Fitting a nanobody to an exposed strand of GspG

An exposed β-strand poses an awkward chemical problem: a binder must replace the water around its polar backbone with well-aligned hydrogen bonds while accommodating the greasy and charged side chains nearby. The target here was a type II secretion system GspG C-terminal domain-containing protein from Candidatus Kaiserbacteria, and the binder was a nanobody. All structures and binding effects were computed, and none has been tested experimentally.

Target sequence: MLSSIILASLNGARKKGRDARRLSDLKQMQTALELHYSDNKAYPATLLPLVPASMAAVPTDPGSSSYTYISNTTNNNYYCIGATLEGTVPAPADGCDGAVQGGGFVEPTGNYRVGP

Starting nanobody: QVKLEESGGGSVQAGGSLRLSCAASGHTFSIDTMGWFRQVPGKEREGVARINTGDGSTWYADSVRDRFTISQDNAKNTVYLQMNSLKLEDTAIYYCTLDFSPSSTPGIQYRVWGQGTQVTVSS

Predicted structure:
């Protein structure tokens, strides 16, 4: 049996690995969104139009969480994508202009968000 | 492209009522929730009310509980916010939101914001 110390260290490393993947996925989506914006002068309502022209596939969260995507139908100059990080959240945790996490339900927007 | 049409905003005296409407169109996917946020200029947007379009469950911010009621029509493409007993602090831009999770992008949760409608409460 693994000791409690070894198991805790292994779980900590797995969390850091998932968070590194999450940060990489957010950067990939941002790059794809900017390429799309360059061609269309608008961010899309979903991430699907980015495939395959701007990225190979829409990434999915490596754990049980979801990524979030927020857009505005009137002003297509906005997006906000978010992830739920398990470890340390980089500052600033909310890098989205004009996007706000809502109210008292469990929100899909995550604890770390980036925008244009 | 998905569209949200907000209406029903305006000016009203304190203690009065307004009813906001938001119609969603242009989507090819099922809607999970619709809701309302508000923003006082210079402040962050705050959640006001939301409704799960499938089971009808609702949520309200404490500041509006028992004064505001969110509802949906039978088509589930339109939601309403009935705002009663309005106070000066309810003055804000009210934004409709639409949440969805299409199977074509599994593991991505989307929120779309409308343009906002002004509500002004005067004494």

Residues are numbered sequentially along each chain, without an antibody numbering scheme. In the starting model, the nanobody's CDR3 and the following framework ran along the target strand, pairing with the backbone of Tyr67, Tyr69 and Ser71. CDR3 side chains lay against the target's Thr46, Leu47, Leu48 and Val58, while CDR2 met its Phe105. Each trial mutated the parent, meaning the best nanobody so far, and was compared with it.

1. Glycine in place of Tyr110, in CDR3, was predicted to diminish binding sharply. The tyrosine had rested against the target's Thr46, Leu47 and Tyr69 and hydrogen-bonded to the Leu47 backbone. The variant could not be placed reliably, probably because glycine both removed that packing and loosened the paired strand.

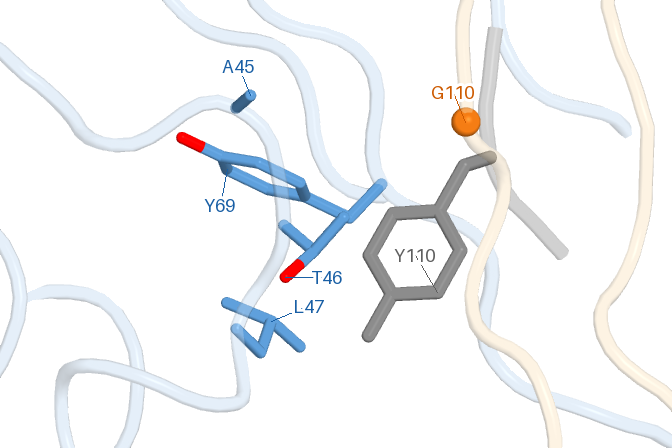
Glycine in place of Tyr110 near the target's Thr46, Leu47 and Tyr69, with the old side chain gray, the new orange and target residues blue, as in all close-ups. These views use one predicted model apiece and draw its polar contacts as dashes; the discussion ignores those that don't recur across predictions.

2. With aspartate in place of Gly107 in CDR3, predicted binding fell steeply. The glycine had made a backbone hydrogen bond with the target's Tyr67, and the variant found no dependable pose. A side chain may crowd this close approach, and a carboxylate would also be costly to strip of water.

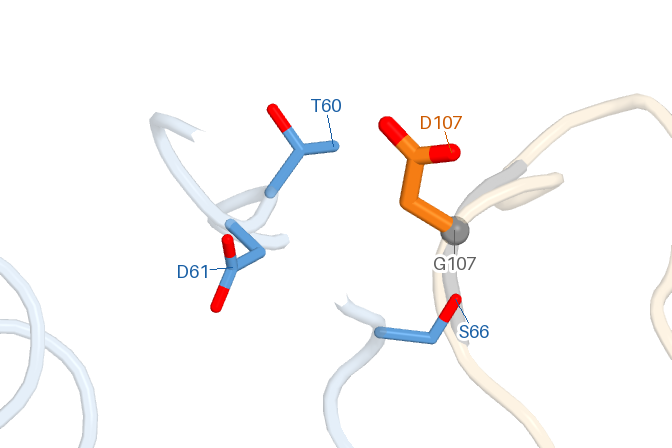
Aspartate in place of Gly107, with the target's Thr60, Asp61 and Ser66.

3. Asparagine in place of Thr105 and alanine in place of Tyr110, both in CDR3, were predicted to diminish binding greatly. The threonine had leaned on the target's Leu48 and Val58, a poor setting for an amide, and alanine could hardly fill the tyrosine's space. With no trustworthy pose, the two effects could not be separated.

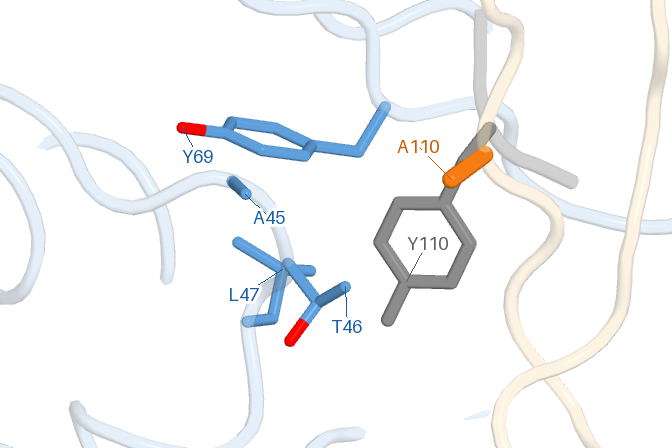
Alanine in place of Tyr110, beside the target's Thr46, Leu47 and Tyr69.

4. Glycine in place of Phe100, with lysine in place of Tyr110, also brought a large predicted loss. Both CDR3 rings had covered the target's Thr46, and without them the docking became uncertain. Lysine has length, but plausibly makes a poor substitute for a flat aromatic face.

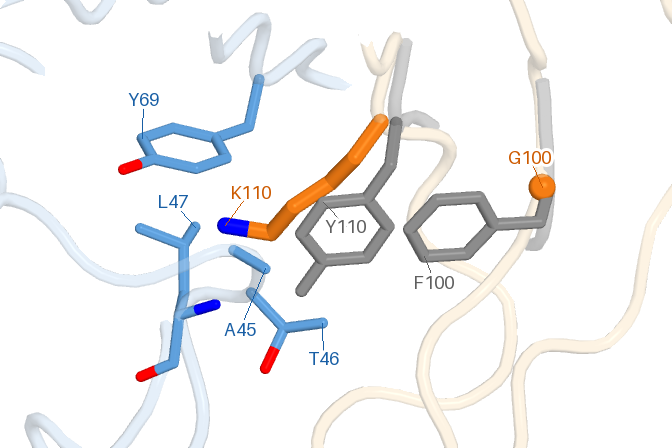
Lysine in place of Tyr110 and glycine in place of Phe100, laid onto the parent's pose near the target's Thr46, Leu47 and Tyr69.

5. Glycine in place of Ser104 was predicted to diminish binding, though less drastically. This CDR3 serine only grazed the target's Leu48, so lost contact hardly explains why the variant lacked a reliable pose. Added loop flexibility is one possibility.

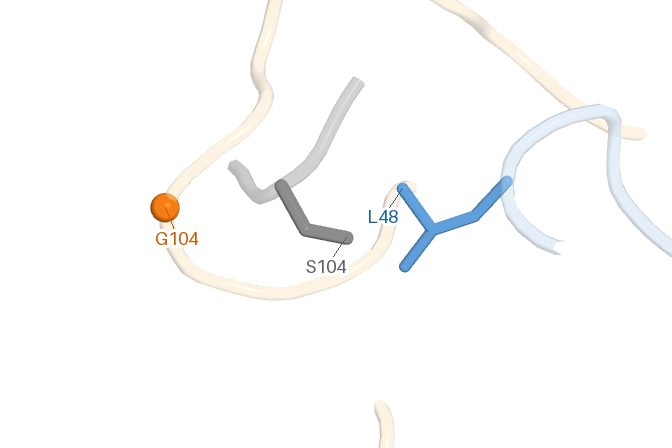
Glycine in place of Ser104, laid onto the parent's pose beside the target's Leu48.

6. Tryptophan in place of Ile108, in CDR3, was predicted to boost binding. The isoleucine had touched the target's Leu47, Val58 and Tyr67. The indole kept these, reached Met29, Thr68, Tyr69 and Ile81, and hydrogen-bonded to the backbone of Pro59. It apparently filled a hydrophobic pocket more completely while satisfying its own NH. Although the nanobody's Gln1 no longer packed against the target's Ala45, this variant became the parent.

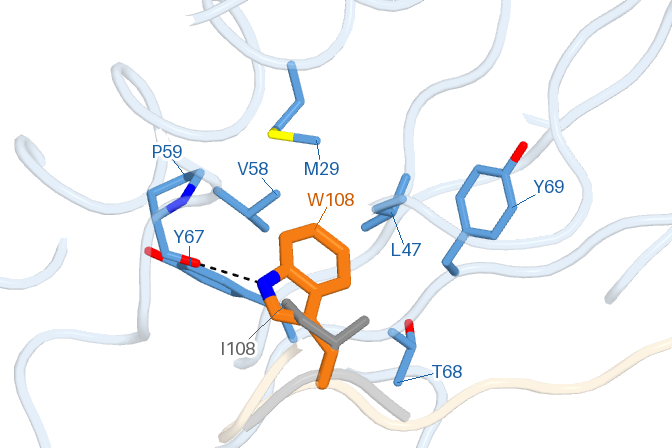
Tryptophan in place of Ile108, among the target's Met29, Leu47, Val58, Pro59, Tyr67 and Tyr69.

7. Alanine in place of Arg50 in CDR2 and leucine in place of Gly107 in CDR3 cut predicted binding severely. The arginine had lain against the target's Phe105, and the glycine had paired with its Tyr67. No convincing complex emerged; lost packing, crowding at the strand or both could be responsible.

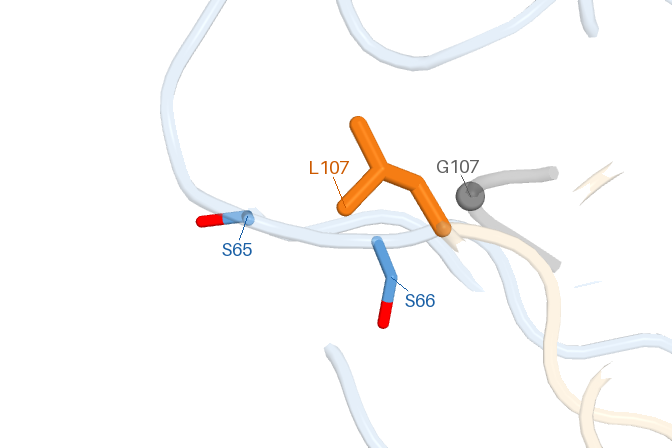
Leucine in place of Gly107, next to the target's Ser65 and Ser66.

8. Arginine in place of Phe29 in CDR1, together with arginine in place of Tyr110, was predicted to diminish binding heavily. The phenylalanine had merely brushed the target's Thr46, whereas the tyrosine was well seated. That makes position 110 the likelier cause, although the pose was unresolved and Phe29 may support the nanobody's own fold.

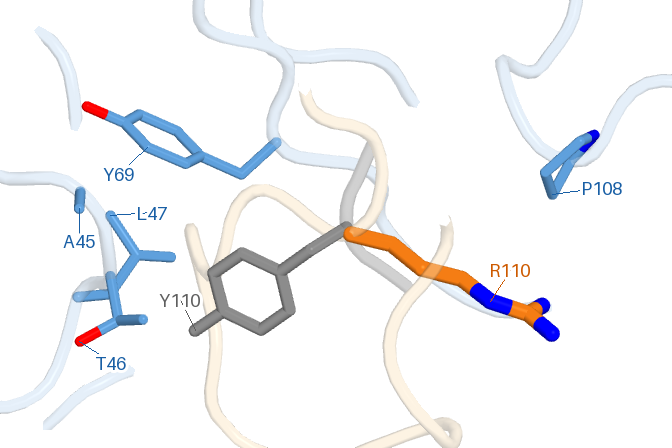
Arginine in place of Tyr110, laid onto the parent's pose near the target's Thr46, Leu47 and Tyr69.

9. Alanine in place of Asp99, with isoleucine back in place of Trp108, produced a large predicted drop. The reversion gave up the indole's reach and its hydrogen bond to the target's Pro59. Yet the starting design had docked with isoleucine and this variant did not settle, hinting that Asp99, despite having no steady target contact, helps shape CDR3.

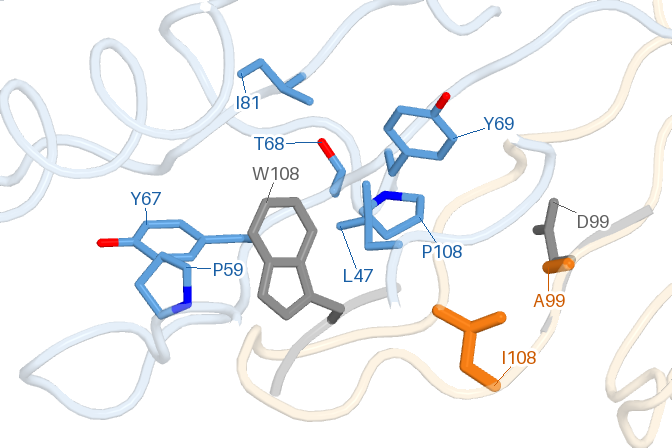
Isoleucine in place of Trp108 and alanine in place of Asp99, laid onto the parent's pose with the target's Leu47, Pro59, Tyr67, Tyr69 and Ile81.

10. Isoleucine in place of Pro102 and leucine in place of Arg111, both in CDR3, were predicted to boost binding greatly. The proline had made no lasting contact, whereas isoleucine settled on the target's Thr46 and Leu48. Leucine gave up the arginine's salt bridge to the target's Glu107, but kept the backbone pairing with Tyr69 and Ser71 and packed against Ile70. The nanobody's Trp113 gained a hydrogen bond to the target's Asn72, while some packing on Val58 and Ser66 lapsed. New hydrophobic burial probably outweighed the losses, though neither mutation was tried alone. Both were carried forward.

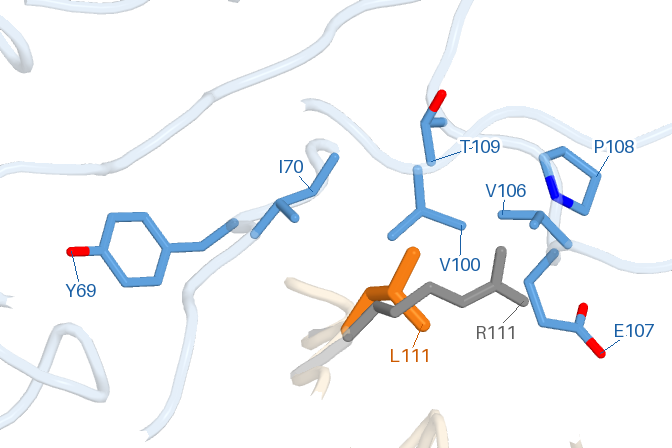
Leucine in place of Arg111, with the target's Tyr69, Ile70, Glu107 and Pro108.

11. Arginine in place of Thr97, at the base of CDR3, and phenylalanine in place of Gln109 gave a further predicted boost. The threonine had touched the target's Phe105; arginine instead formed a salt bridge with Glu107, giving that carboxylate a partner again. Phenylalanine preserved the backbone bonds to the target's Tyr67 and Tyr69 and, along with the nanobody's Leu111, packed on its Pro108. Framework hydrogen bonds to the target's Asn72 were lost. Either mutation might account for the gain, and the pair entered the parent.

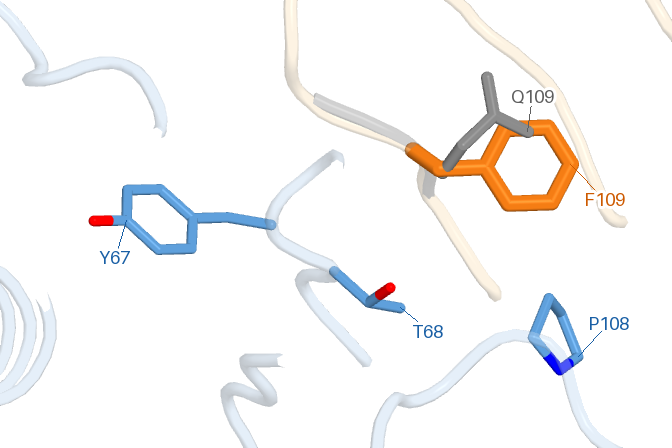
Phenylalanine in place of Gln109, beside the target's Tyr67, Thr68 and Pro108.

12. Tyrosine in place of both Arg97 and Trp108 was predicted to diminish binding sharply, and left no credible pose. Tyrosine could not supply the charge that had met the target's Glu107. At 108, its smaller ring and differently placed donor presumably matched the pocket and the target's Pro59 backbone less well.

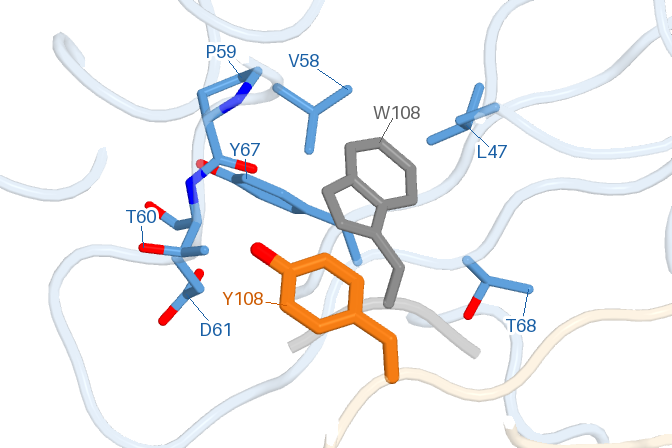
Tyrosine in place of Trp108, laid onto the parent's pose near the target's Leu47, Val58, Pro59 and Tyr67.

13. Alanine in place of Gly107 and phenylalanine in place of Tyr110 lowered predicted binding greatly. The contacts offered little explanation. Alanine kept the backbone bond to the target's Tyr67 and newly touched Thr60, while phenylalanine retained the packing on Thr46, Leu47 and Tyr69. The added methyl may have strained a backbone suited to glycine, but this trial alone could not assign the loss.

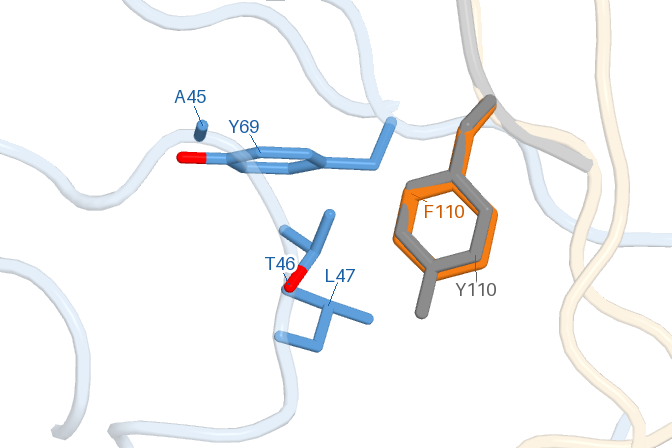
Phenylalanine in place of Tyr110, against the target's Thr46, Leu47 and Tyr69.

14. Serine in place of Arg97, with asparagine in place of Thr105, was predicted to diminish binding. Serine lost the salt bridge to the target's Glu107 and scarcely reached its Phe105. Asparagine only skimmed the target's Leu47, Leu48 and Val58, where threonine had packed on Val58. The framework hydrogen bonds to the target's Asn72 returned, but apparently did not compensate.

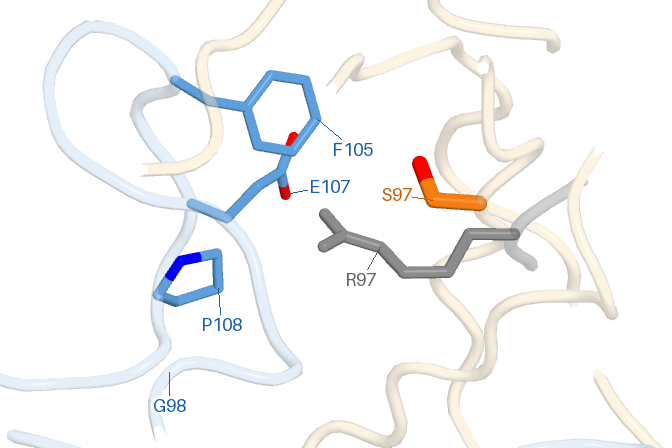
Serine in place of Arg97, with the target's Phe105, Glu107 and Pro108.

15. Phenylalanine in place of Trp59 in CDR2 and arginine in place of Tyr110 caused a steep predicted decline. The tryptophan had packed on the target's Phe105, and the variant had no well-defined pose. Since arginine at 110 had also accompanied the large loss in trial 8, this said little about the smaller CDR2 ring.

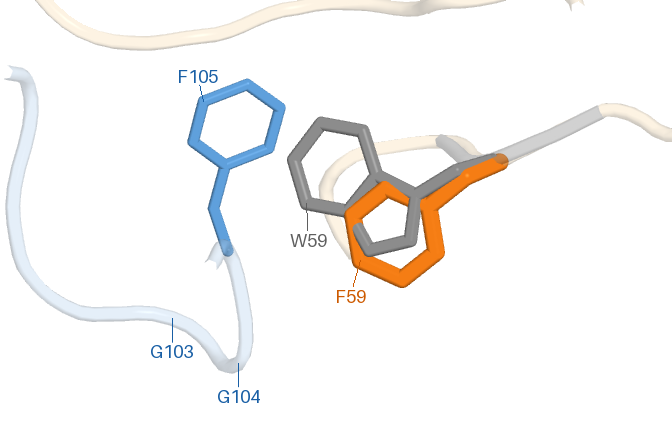
Phenylalanine in place of Trp59, laid onto the parent's pose by the target's Gly103, Gly104 and Phe105.

16. Phenylalanine in place of Leu111 was predicted to diminish binding greatly. The ring kept the leucine's backbone pairing and its contacts with the target's Ile70 and Pro108, and added Thr68; the nanobody's Gln1 gained contacts too. However, Arg97 lost its salt bridge to the target's Glu107, and Phe109 came off the target's Pro108. The bulkier side chain seems to have displaced its neighbors.

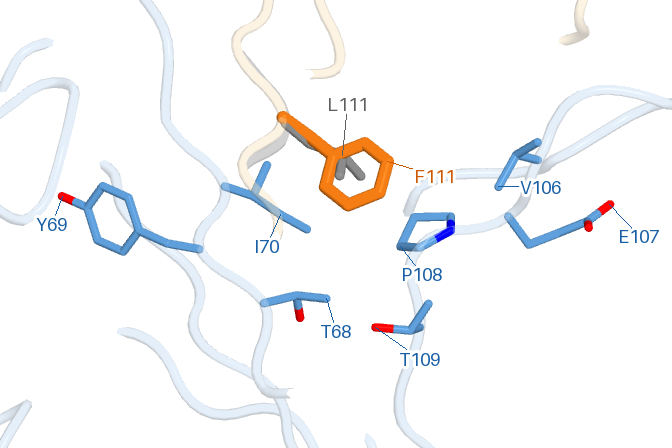
Phenylalanine in place of Leu111, among the target's Thr68, Ile70, Glu107 and Pro108.

17. Valine in place of Thr105 and phenylalanine in place of Tyr110 left predicted binding essentially unchanged, and the parent was kept. Valine packed on the target's Leu48 where threonine had met Val58, which the nanobody's Trp108 now touched. Phenylalanine reproduced the tyrosine's packing. Unless the mutations offset each other, the hydroxyl at 110 was dispensable, pointing to alanine at 107 as the problem in trial 13.

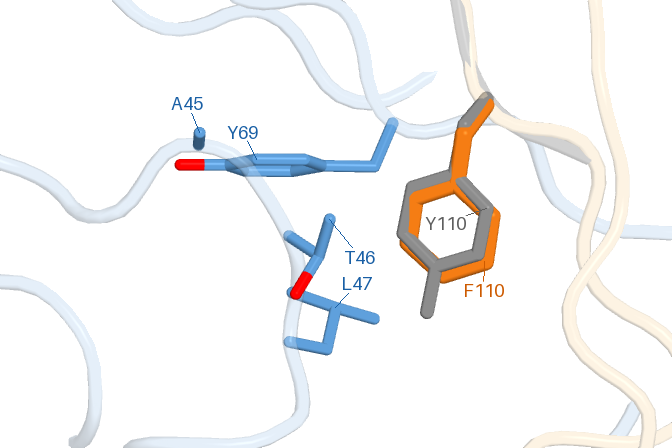
Phenylalanine in place of Tyr110, shown with the target's Ala45, Thr46, Leu47 and Tyr69.

18. Isoleucine in place of Arg50, with aspartate in place of Tyr110, reduced predicted binding drastically and gave no dependable complex. The arginine's contact with the target's Phe105 may have mattered, but a short, charged side chain seems especially ill suited to the surface of its Leu47 and Tyr69.

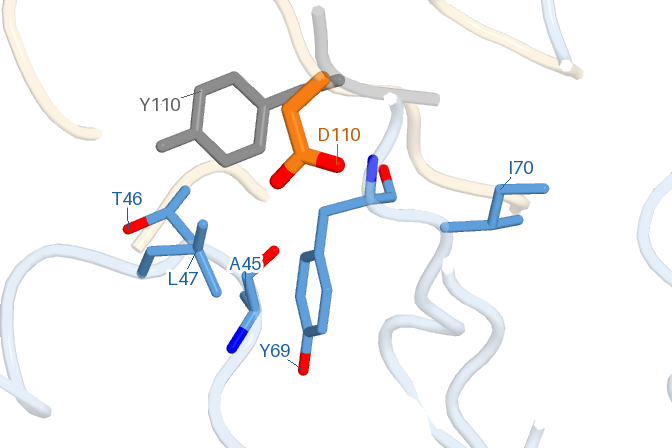
Aspartate in place of Tyr110, laid onto the parent's pose near the target's Thr46, Leu47 and Tyr69.

19. Glycine in place of Ile102 and asparagine in place of Thr105 were predicted to diminish binding markedly. Glycine abandoned the target's Thr46 and Leu48, asparagine again made only glancing contact, and the nanobody's Leu111 slipped off the target's Pro108. The loss exceeded that of trial 14, which shared the asparagine, suggesting that the isoleucine's packing mattered.

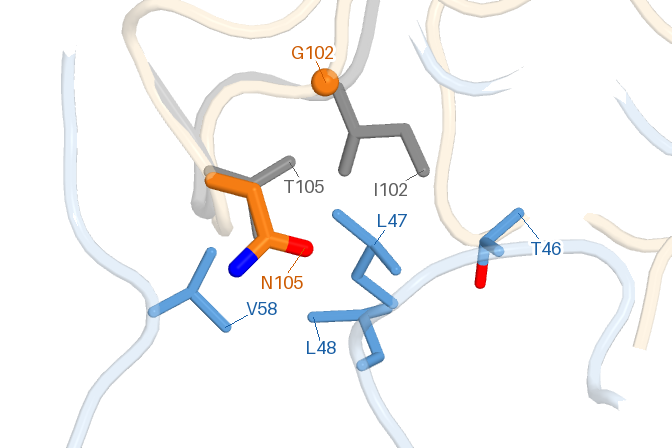
Asparagine in place of Thr105 and glycine in place of Ile102, with the target's Thr46, Leu47, Leu48 and Val58.

The best design overall came from trial 11, carrying Arg97, Ile102, Trp108, Phe109 and Leu111. Its interface was modeled with confidence, and it was predicted to bind far better than the starting nanobody.

Final nanobody: QVKLEESGGGSVQAGGSLRLSCAASGHTFSIDTMGWFRQVPGKEREGVARINTGDGSTWYADSVRDRFTISQDNAKNTVYLQMNSLKLEDTAIYYCRLDFSISSTPGWFYLVWGQGTQVTVSS

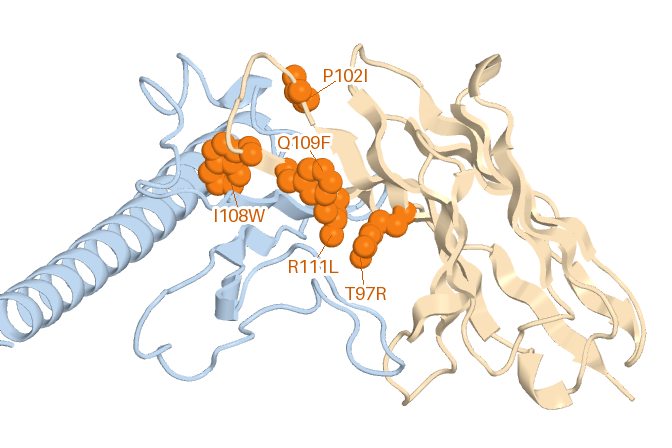
The final complex, with the target pale blue, the nanobody pale orange and the side chains that differ from the start as orange spheres.

For this target, the predictions favor a binder that pairs its backbone with the target's Tyr67, Tyr69 and Ser71 and packs closely on both sides of that strand. On one side, they favor tryptophan at binder position 108, filling the pocket toward the target's Met29 and Ile81 and bonding to Pro59, and tyrosine or probably phenylalanine at 110, over Thr46, Leu47 and Tyr69. Isoleucine at 102 and threonine or valine at 105 suit the neighboring hydrophobic patch. On the other side, the favored combination is phenylalanine at 109 and leucine at 111 around the target's Pro108, with arginine at 97 meeting its Glu107.

The predictions argue against any side chain at binder position 107, small or charged residues at 110, phenylalanine at 111 and glycine at 104, and less directly against glycine at 102 or asparagine at 105. The binder's Arg50, Trp59, Asp99 and Phe100 were changed only alongside other residues, so keeping them is the cautious reading. Added bulk appears to help only where it fills space without dislodging its neighbors.